Biochemist: Which surface of the target, a eukaryotic ABM domain-containing protein, does this nanobody cover? Here are both chains, each numbered sequentially, without an antibody numbering scheme.

Target: MVYTLTVHLYANEDPESIPRIKAKLIEASRVYKQDKETVDWIVMQDVHDPRAFTIVERFEQESSQKYHLENPYWKTFDPYVVPLLGKPMDLRRHEELDISKEVKVPA

Starting nanobody: EVQLVESGGGLVQAGGSLRLSCAASGSIFSDNLMGWYRQAPGKQRVVVASITSEGSAAYSNSVKGRFTISRDNAKNTVYLQMNSLKPEDTAVYYCWLLSPDHYWYWGQGTQVTVSS

Predicted structure:
Amino acid sequence: MVYTLTVHLYANEDPESIPRIKAKLIEASRVYKQDKETVDWIVMQDVHDPRAFTIVERFEQESSQKYHLENPYWKTFDPYVVPLLGKPMDLRRHEELDISKEVKVPA
Amino acid sequence: EVQLVESGGGLVQAGGSLRLSCAASGSIFSDNLMGWYRQAPGKQRVVVASITSEGSAAYSNSVKGRFTISRDNAKNTVYLQMNSLKPEDTAVYYCWLLSPDHYWYWGQGTQVTVSS
Repeated sequence: MVYTLTVHLYANEDPESIPRIKAKLIEASRVYKQDKETVDWIVMQDVHDPRAFTIVERFEQESSQKYHLENPYWKTFDPYVVPLLGKPMDLRRHEELDISKEVKVPA
Repeated sequence: EVQLVESGGGLVQAGGSLRLSCAASGSIFSDNLMGWYRQAPGKQRVVVASITSEGSAAYSNSVKGRFTISRDNAKNTVYLQMNSLKPEDTAVYYCWLLSPDHYWYWGQGTQVTVSS
């Protein structure tokens, strides 16, 4: 079962924070998507609010996240990004729903 | 599994100083990021300062040059020295710890009130 995290980031009021977060997210996506058993590591910016960013981290299964956590890159990512945020990151954990078979939607 | 307890808040005159402390206990990874954020009445929380396990500090522009973050890893304690306080610094100050597994832990907060 694909295990998926969503992470919402919101830049602080410093105008330099937006381009710095954007650049760091692009670097992070390129690094993390190569981790073992990582399906994808997608980075996005809101189309209306340039301060709002979202990460979608997709792993082959819940245990696969261990390879991402073992990557030492976080030591450069977290200290760089956290001071640029206006509020704490919102991280949510999901199992991707299996759509390979038809289901009946209850009345 | 991690508990954070802040102390050192209070009422102070503009231009004065306060030192906040935050002790972390529980299952703490040796490599972590600690810091402070604050919340003024009716506003959202904003990050004030952070410090790595190696002692590398970062600050928001609003507090640079006035606030100093430090930590004692043996005690899992982080400090915020606040100098040249302004009424705009009035807020509840929350300690936080970010683990390598990206769990955020928060304290209950300590009130800082700066009178003009």

Structural biologist: It covers a helical stretch of the target from L69 to P83, the following loop with P88 and M89, and strand residues L91 and R93. The surface is largely nonpolar, with charges at K75, D78 and R93. All structures here are computed, and every effect on binding is a prediction rather than a measurement.

Biochemist: Take T52->L with P100->K in the binder. T52, in CDR2, rests on target P79, and P100, in CDR3, on target W74.

Structural biologist: This variant is predicted to bind better and becomes the baseline. L52 reaches target W74 and K75 as well as P79. K100 lies against target L69 and W74 and hydrogen-bonds to the L69 backbone, although binder D31 loses its salt bridge to target K75. Longer side chains may cover the helices better, but the two effects cannot be separated here.

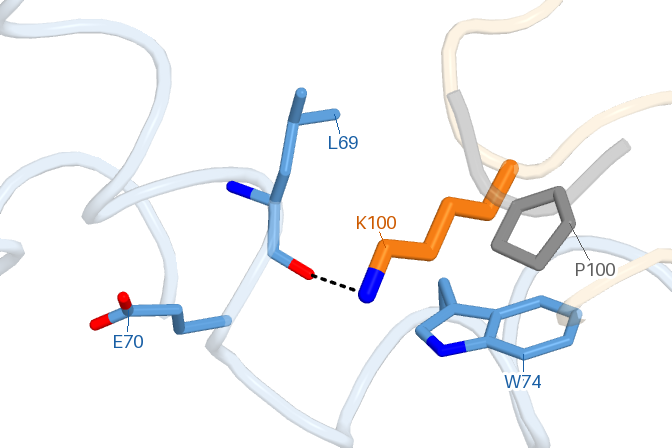
P100->K near target L69, E70 and W74, with the old side chain gray, the new one orange and target residues blue. Dashes in these pictures mark polar contacts in a single prediction; the text follows the consensus of the predictions, so the two can differ.

Biochemist: What about S99->Y with W104->L, both in CDR3? S99 grazes target D78, while W104 sits against target V82 and P88.

Structural biologist: The pair is predicted to be advantageous, and both carry forward. The binder shifts: Y99 meets target L69, L104 meets target M89 and L91, and framework Y37 now touches target P88. Redistributing bulk may let the loop settle better, though neither substitution can take the credit alone.

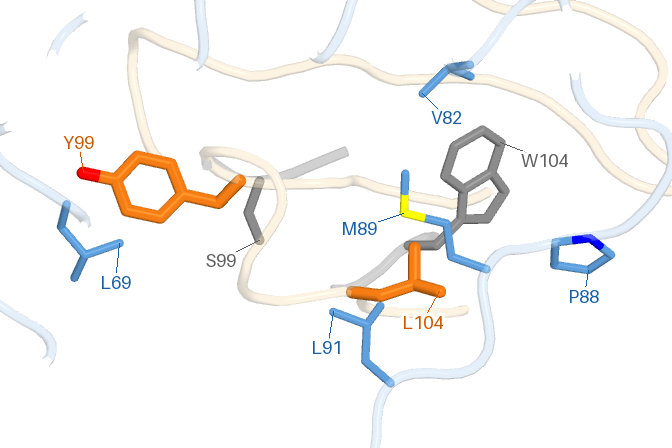
W104->L and S99->Y with target L69, V82, P88, M89 and L91.

Biochemist: And K100->P, restoring the starting residue? The lysine contacts target L69 and W74 and bonds to the L69 backbone.

Structural biologist: By the model, that is far less likely to bind. Proline keeps only target W74, and binder D101 loses its hydrogen bond to target Y32. Proline cannot donate a hydrogen bond and restricts the backbone, either of which could matter. K100 stays.

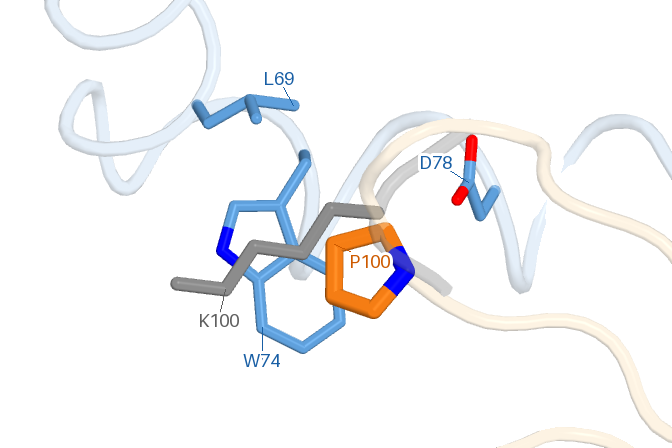
K100->P with target L69, W74 and D78.

Biochemist: Binder L98, in CDR3, touches target D78 and M89. How does L98->F fare?

Structural biologist: It is predicted to bind much worse. Phenylalanine keeps both neighbors and adds target V82, but framework Y37 and R45 lose target P88. The ring may be too bulky to let the rest of the binder sit close.

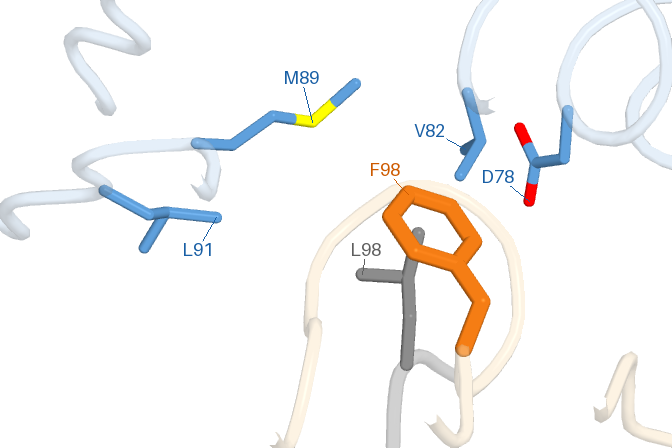
L98->F with target D78, V82, M89 and L91.

Biochemist: In CDR1, L33 lies against target D78 and V82. What does L33->I do?

Structural biologist: The substitution is predicted to be advantageous and joins the baseline. Isoleucine touches the same residues, while binder Y103 loses target R93 and binder L104 loses target L91. These contacts do not explain the gain.

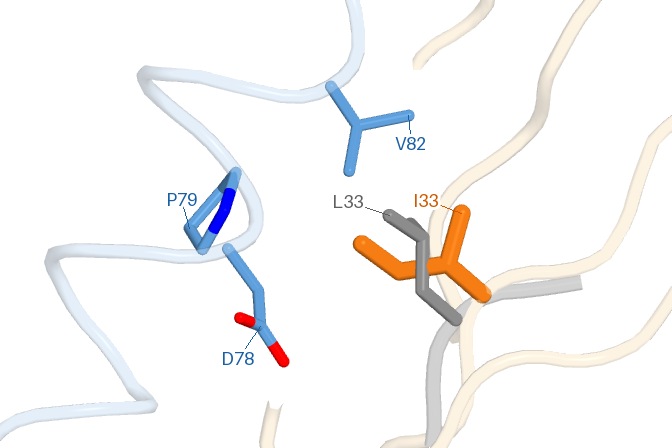
L33->I with target D78, P79 and V82.

Biochemist: Binder Y99 now leans on target W74. What about Y99->W?

Structural biologist: That is predicted to be tolerated, with no real change, so the baseline keeps tyrosine. Tryptophan also meets target W74, suggesting that either aromatic ring serves.

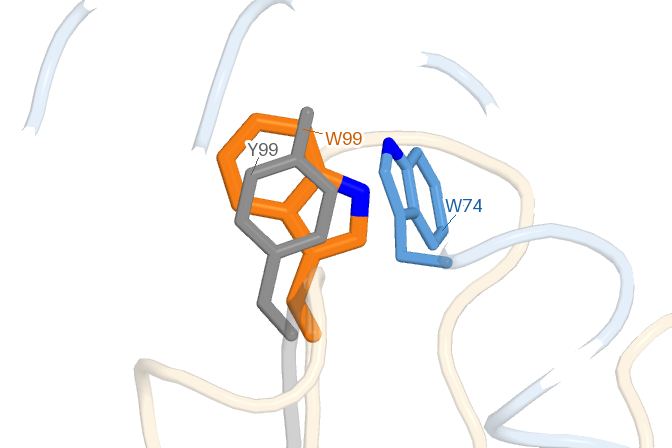
Y99->W beside target W74.

Biochemist: And L98->R? In this baseline the leucine contacts target M89.

Structural biologist: The variant is less likely to bind, by the model. R98 keeps target M89 and forms a salt bridge with target D78. However, binder D101 loses its contacts with target Y32 and F77 and its backbone bond to D78, ending up near the negative target E57. The salt bridge apparently does not repay that rearrangement.

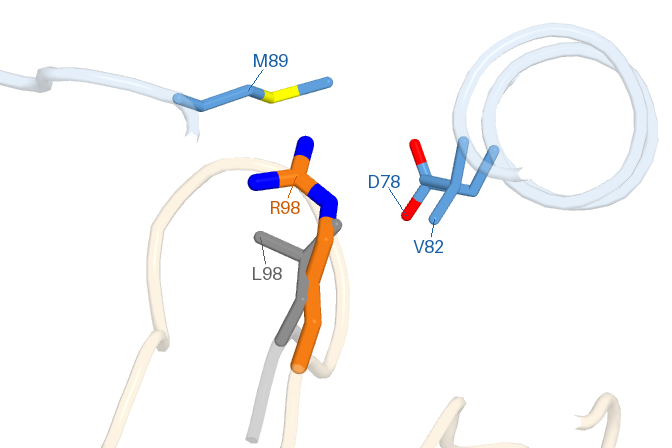
L98->R with target D78, V82 and M89.

Biochemist: Consider A58->P with Y103->K. A58, in CDR2, touches target P83, and Y103, in CDR3, touches target L69.

Structural biologist: Together they are predicted to be severely damaging. No reliable binding arrangement emerges, so I cannot describe new contacts. Proline might distort the binder's backbone, or lysine might be a poor partner for target L69, but the cause is unresolved.

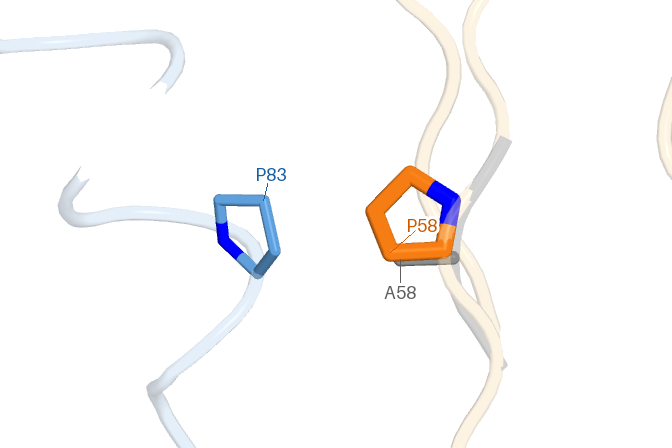
A58->P near target P83, with the variant laid onto the earlier design's pose.

Biochemist: What about L98->E with Y103->L? The old residues meet target M89 and L69, respectively.

Structural biologist: Predicted binding is worse. E98 sits near the like charge of target D78, and L103 finds no consistent partner. Repulsion and lost nonpolar contact could both contribute, even though binder H102 gains hydrogen bonds to target E57 and H68.

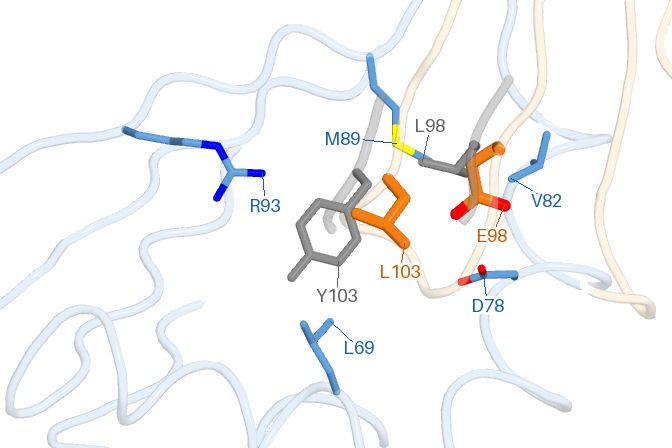
L98->E and Y103->L with target L69, D78, V82, M89 and R93.

Biochemist: Take S50->W with Y103->M. S50, in CDR2, only brushes target V82, and Y103 rests on target L69.

Structural biologist: By the model, this variant is much less likely to bind. W50 presses against target V82 and bonds to its backbone, but M103 hardly reaches target L69, and binder L104 loses target M89. The tryptophan may crowd the interface, or the missing tyrosine may loosen CDR3.

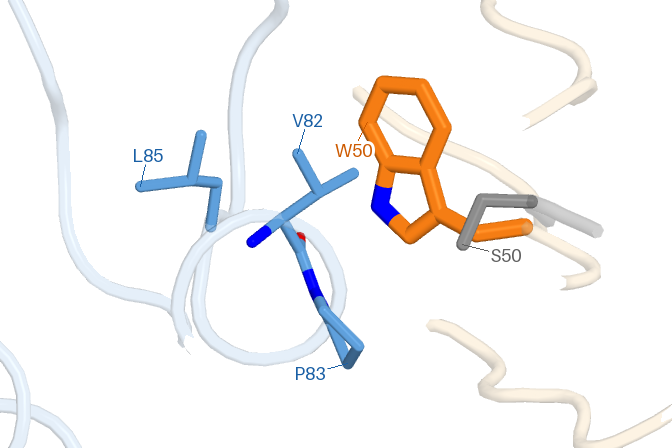
S50->W with target V82, P83 and L85.

Biochemist: D31, in CDR1, touches target W74. How about D31->Y?

Structural biologist: It is predicted to bind worse. Tyrosine still touches target W74, so the contacts leave the decline unexplained. An aromatic neighbor for that tryptophan is evidently no guarantee of a gain.

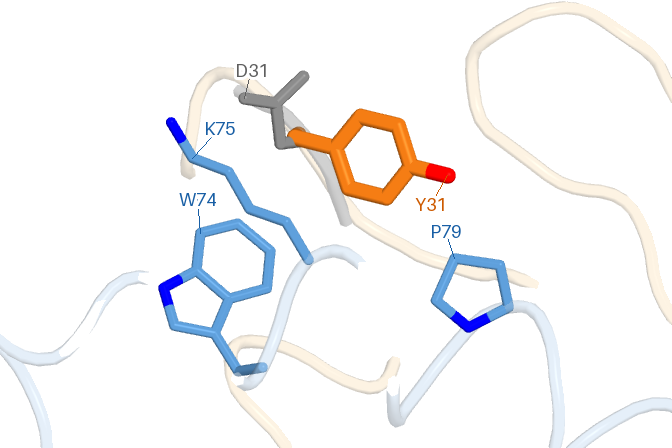
D31->Y with target W74, K75 and P79.

Biochemist: And K100->Y, replacing the lysine that spans target L69 and W74 and bonds to the L69 backbone?

Structural biologist: The substitution is predicted to be damaging. Tyrosine contacts both residues but lacks the hydrogen bond, which suggests that covering this patch is only part of what lysine contributes.

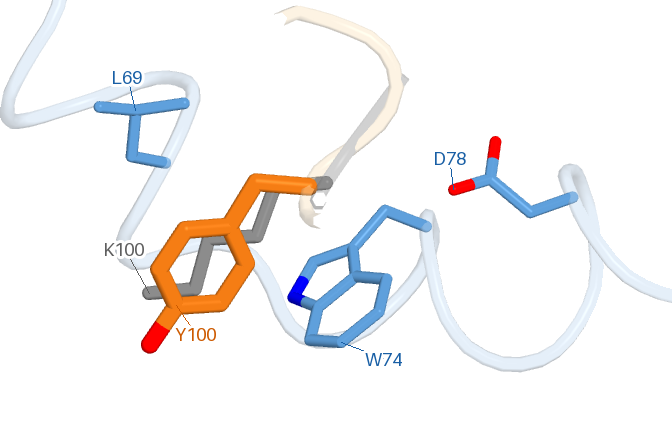
K100->Y with target L69, W74 and D78.

Biochemist: What does K100->P do now that the baseline has I33? The lysine has those same contacts with target L69 and W74.

Structural biologist: Again, predicted binding is far worse. Proline retains only target W74, and binder D101 loses hydrogen bonds to target Y32 and H68. The effect seems to spread along the loop, which may be why proline costs more than tyrosine.

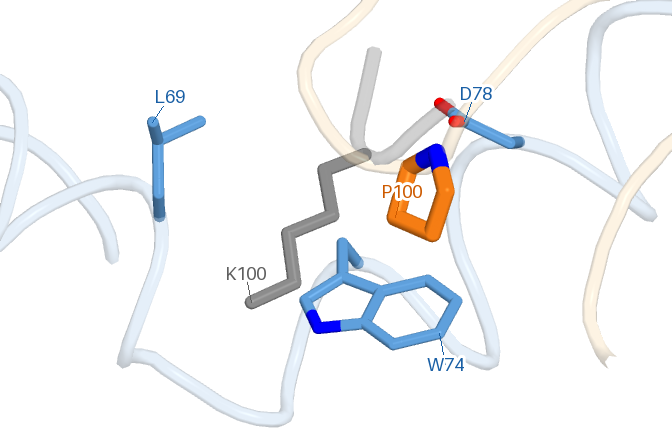
K100->P in the I33 binder, with target L69, W74 and D78.

Biochemist: Binder I33 sits against target D78 and V82. What about I33->N?

Structural biologist: It is predicted to be tolerated, about level with the baseline, which keeps I33. Asparagine only skims those residues; binder W96 loses target V82, while binder Y103 regains target R93. Close nonpolar contact at position 33 therefore seems dispensable.

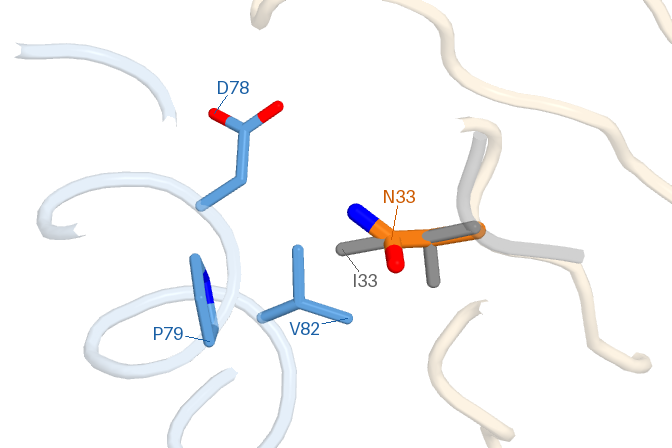
I33->N with target D78, P79 and V82.

Biochemist: And K100->G with Y103->L? Both old residues touch target L69, with K100 also bonding to its backbone and touching target W74.

Structural biologist: The pair is less likely to bind, by the model. G100 makes a backbone hydrogen bond to target D78, while L103 only grazes target L69 and R93. Binder H102 loses target L69 too. Uncovering that leucine is a plausible cost, although the blame cannot be divided.

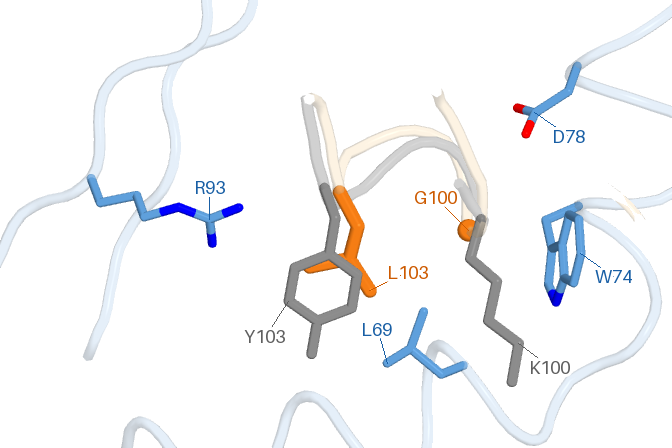
K100->G and Y103->L with target L69, W74, D78 and R93.

Biochemist: Consider D101->S in CDR3. The aspartate hydrogen-bonds to target Y32 and H68, touches target F77, and bonds through its backbone to target D78, whose like charge is close by.

Structural biologist: This variant is predicted to bind better and becomes the baseline. Serine gives up target Y32, H68 and F77, but bonds to D78 through both backbone and side chain. Binder H102 gains hydrogen bonds to target E57 and H68 and contact with L91, while leaving L5 and F59. Replacing repulsion with a hydrogen bond probably outweighs the losses.

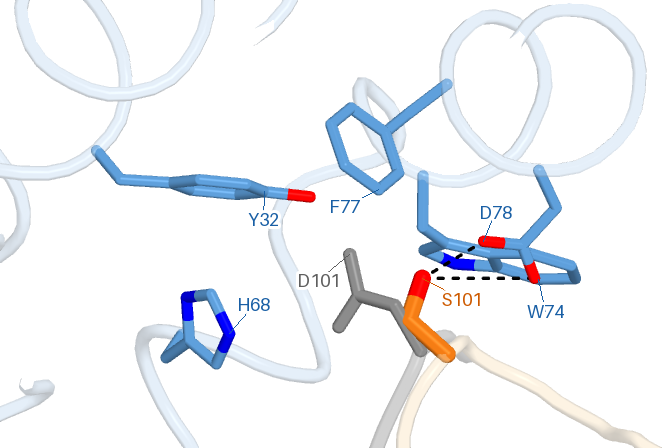
D101->S with target Y32, H68, W74, F77 and D78.

Biochemist: What about Y99->T with Y103->R? These tyrosines rest on target W74 and L69, respectively.

Structural biologist: That combination is predicted to be strongly damaging. T99 only brushes target D78, and R103 lies near the positive target R93. Binder K100 loses its bond to the target L69 backbone, and binder S101 its bonds to target D78. Losing the rings and adding repulsion may together unseat the loop.

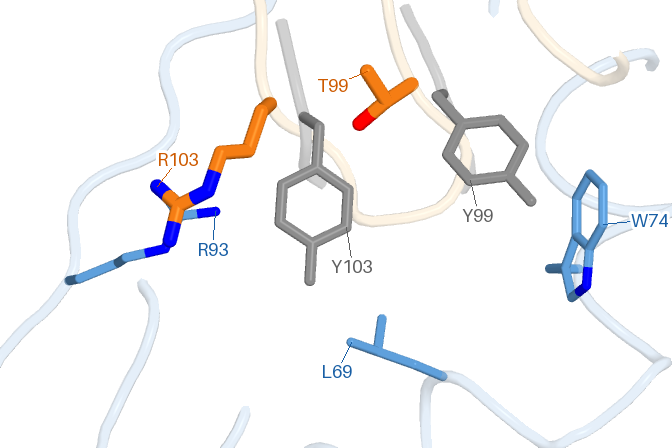
Y103->R and Y99->T with target L69, W74 and R93.

Biochemist: Which design comes out best overall?

Structural biologist: The one carrying L33->I, T52->L, S99->Y, P100->K, D101->S and W104->L. It is predicted to bind far better than the start, with a confidently modeled interface.

Final nanobody: EVQLVESGGGLVQAGGSLRLSCAASGSIFSDNIMGWYRQAPGKQRVVVASILSEGSAAYSNSVKGRFTISRDNAKNTVYLQMNSLKPEDTAVYYCWLLYKSHYLYWGQGTQVTVSS

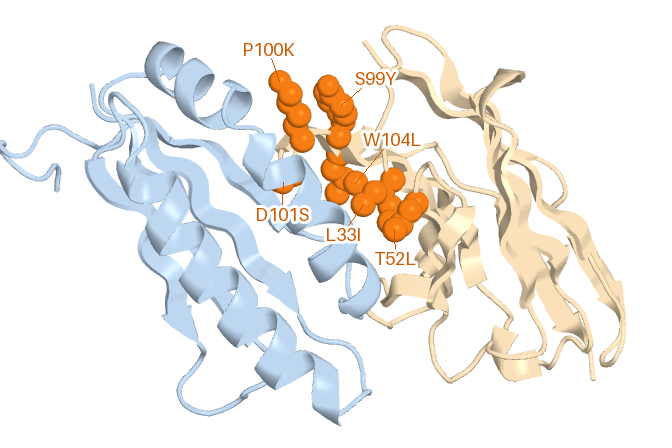
The whole final complex, with the target pale blue, the binder pale orange and side chains that differ from the start as orange spheres.

Biochemist: So what does this target want from a binder?

Structural biologist: The predictions favor a CDR3 that combines nonpolar cover with well-placed hydrogen bonds. That means an aromatic residue at 99 against target W74, lysine at 100 reaching the target L69 backbone, and a small neutral donor at 101 for target D78. Binder H102, never varied, bridges target E57, H68, L69, L91 and R93. Tyrosine at 103 covers target L69 and looks worth keeping, though it is only ever replaced alongside another substitution. Leucine is preferred at 98, even without a steady target contact in the final model.

Around that core, binder I33 and W96 meet target V82, L52 meets target P79, and A58 meets target P83. Framework Y37, Q44, R45 and V47 hold the target loop from G86 to P88.

The predictions argue against proline or tyrosine at 100, a bulky ring or a charge at 98, tyrosine at 31, and like charges beside target D78 or R93. A new contact appears to be worth little if it displaces those around it.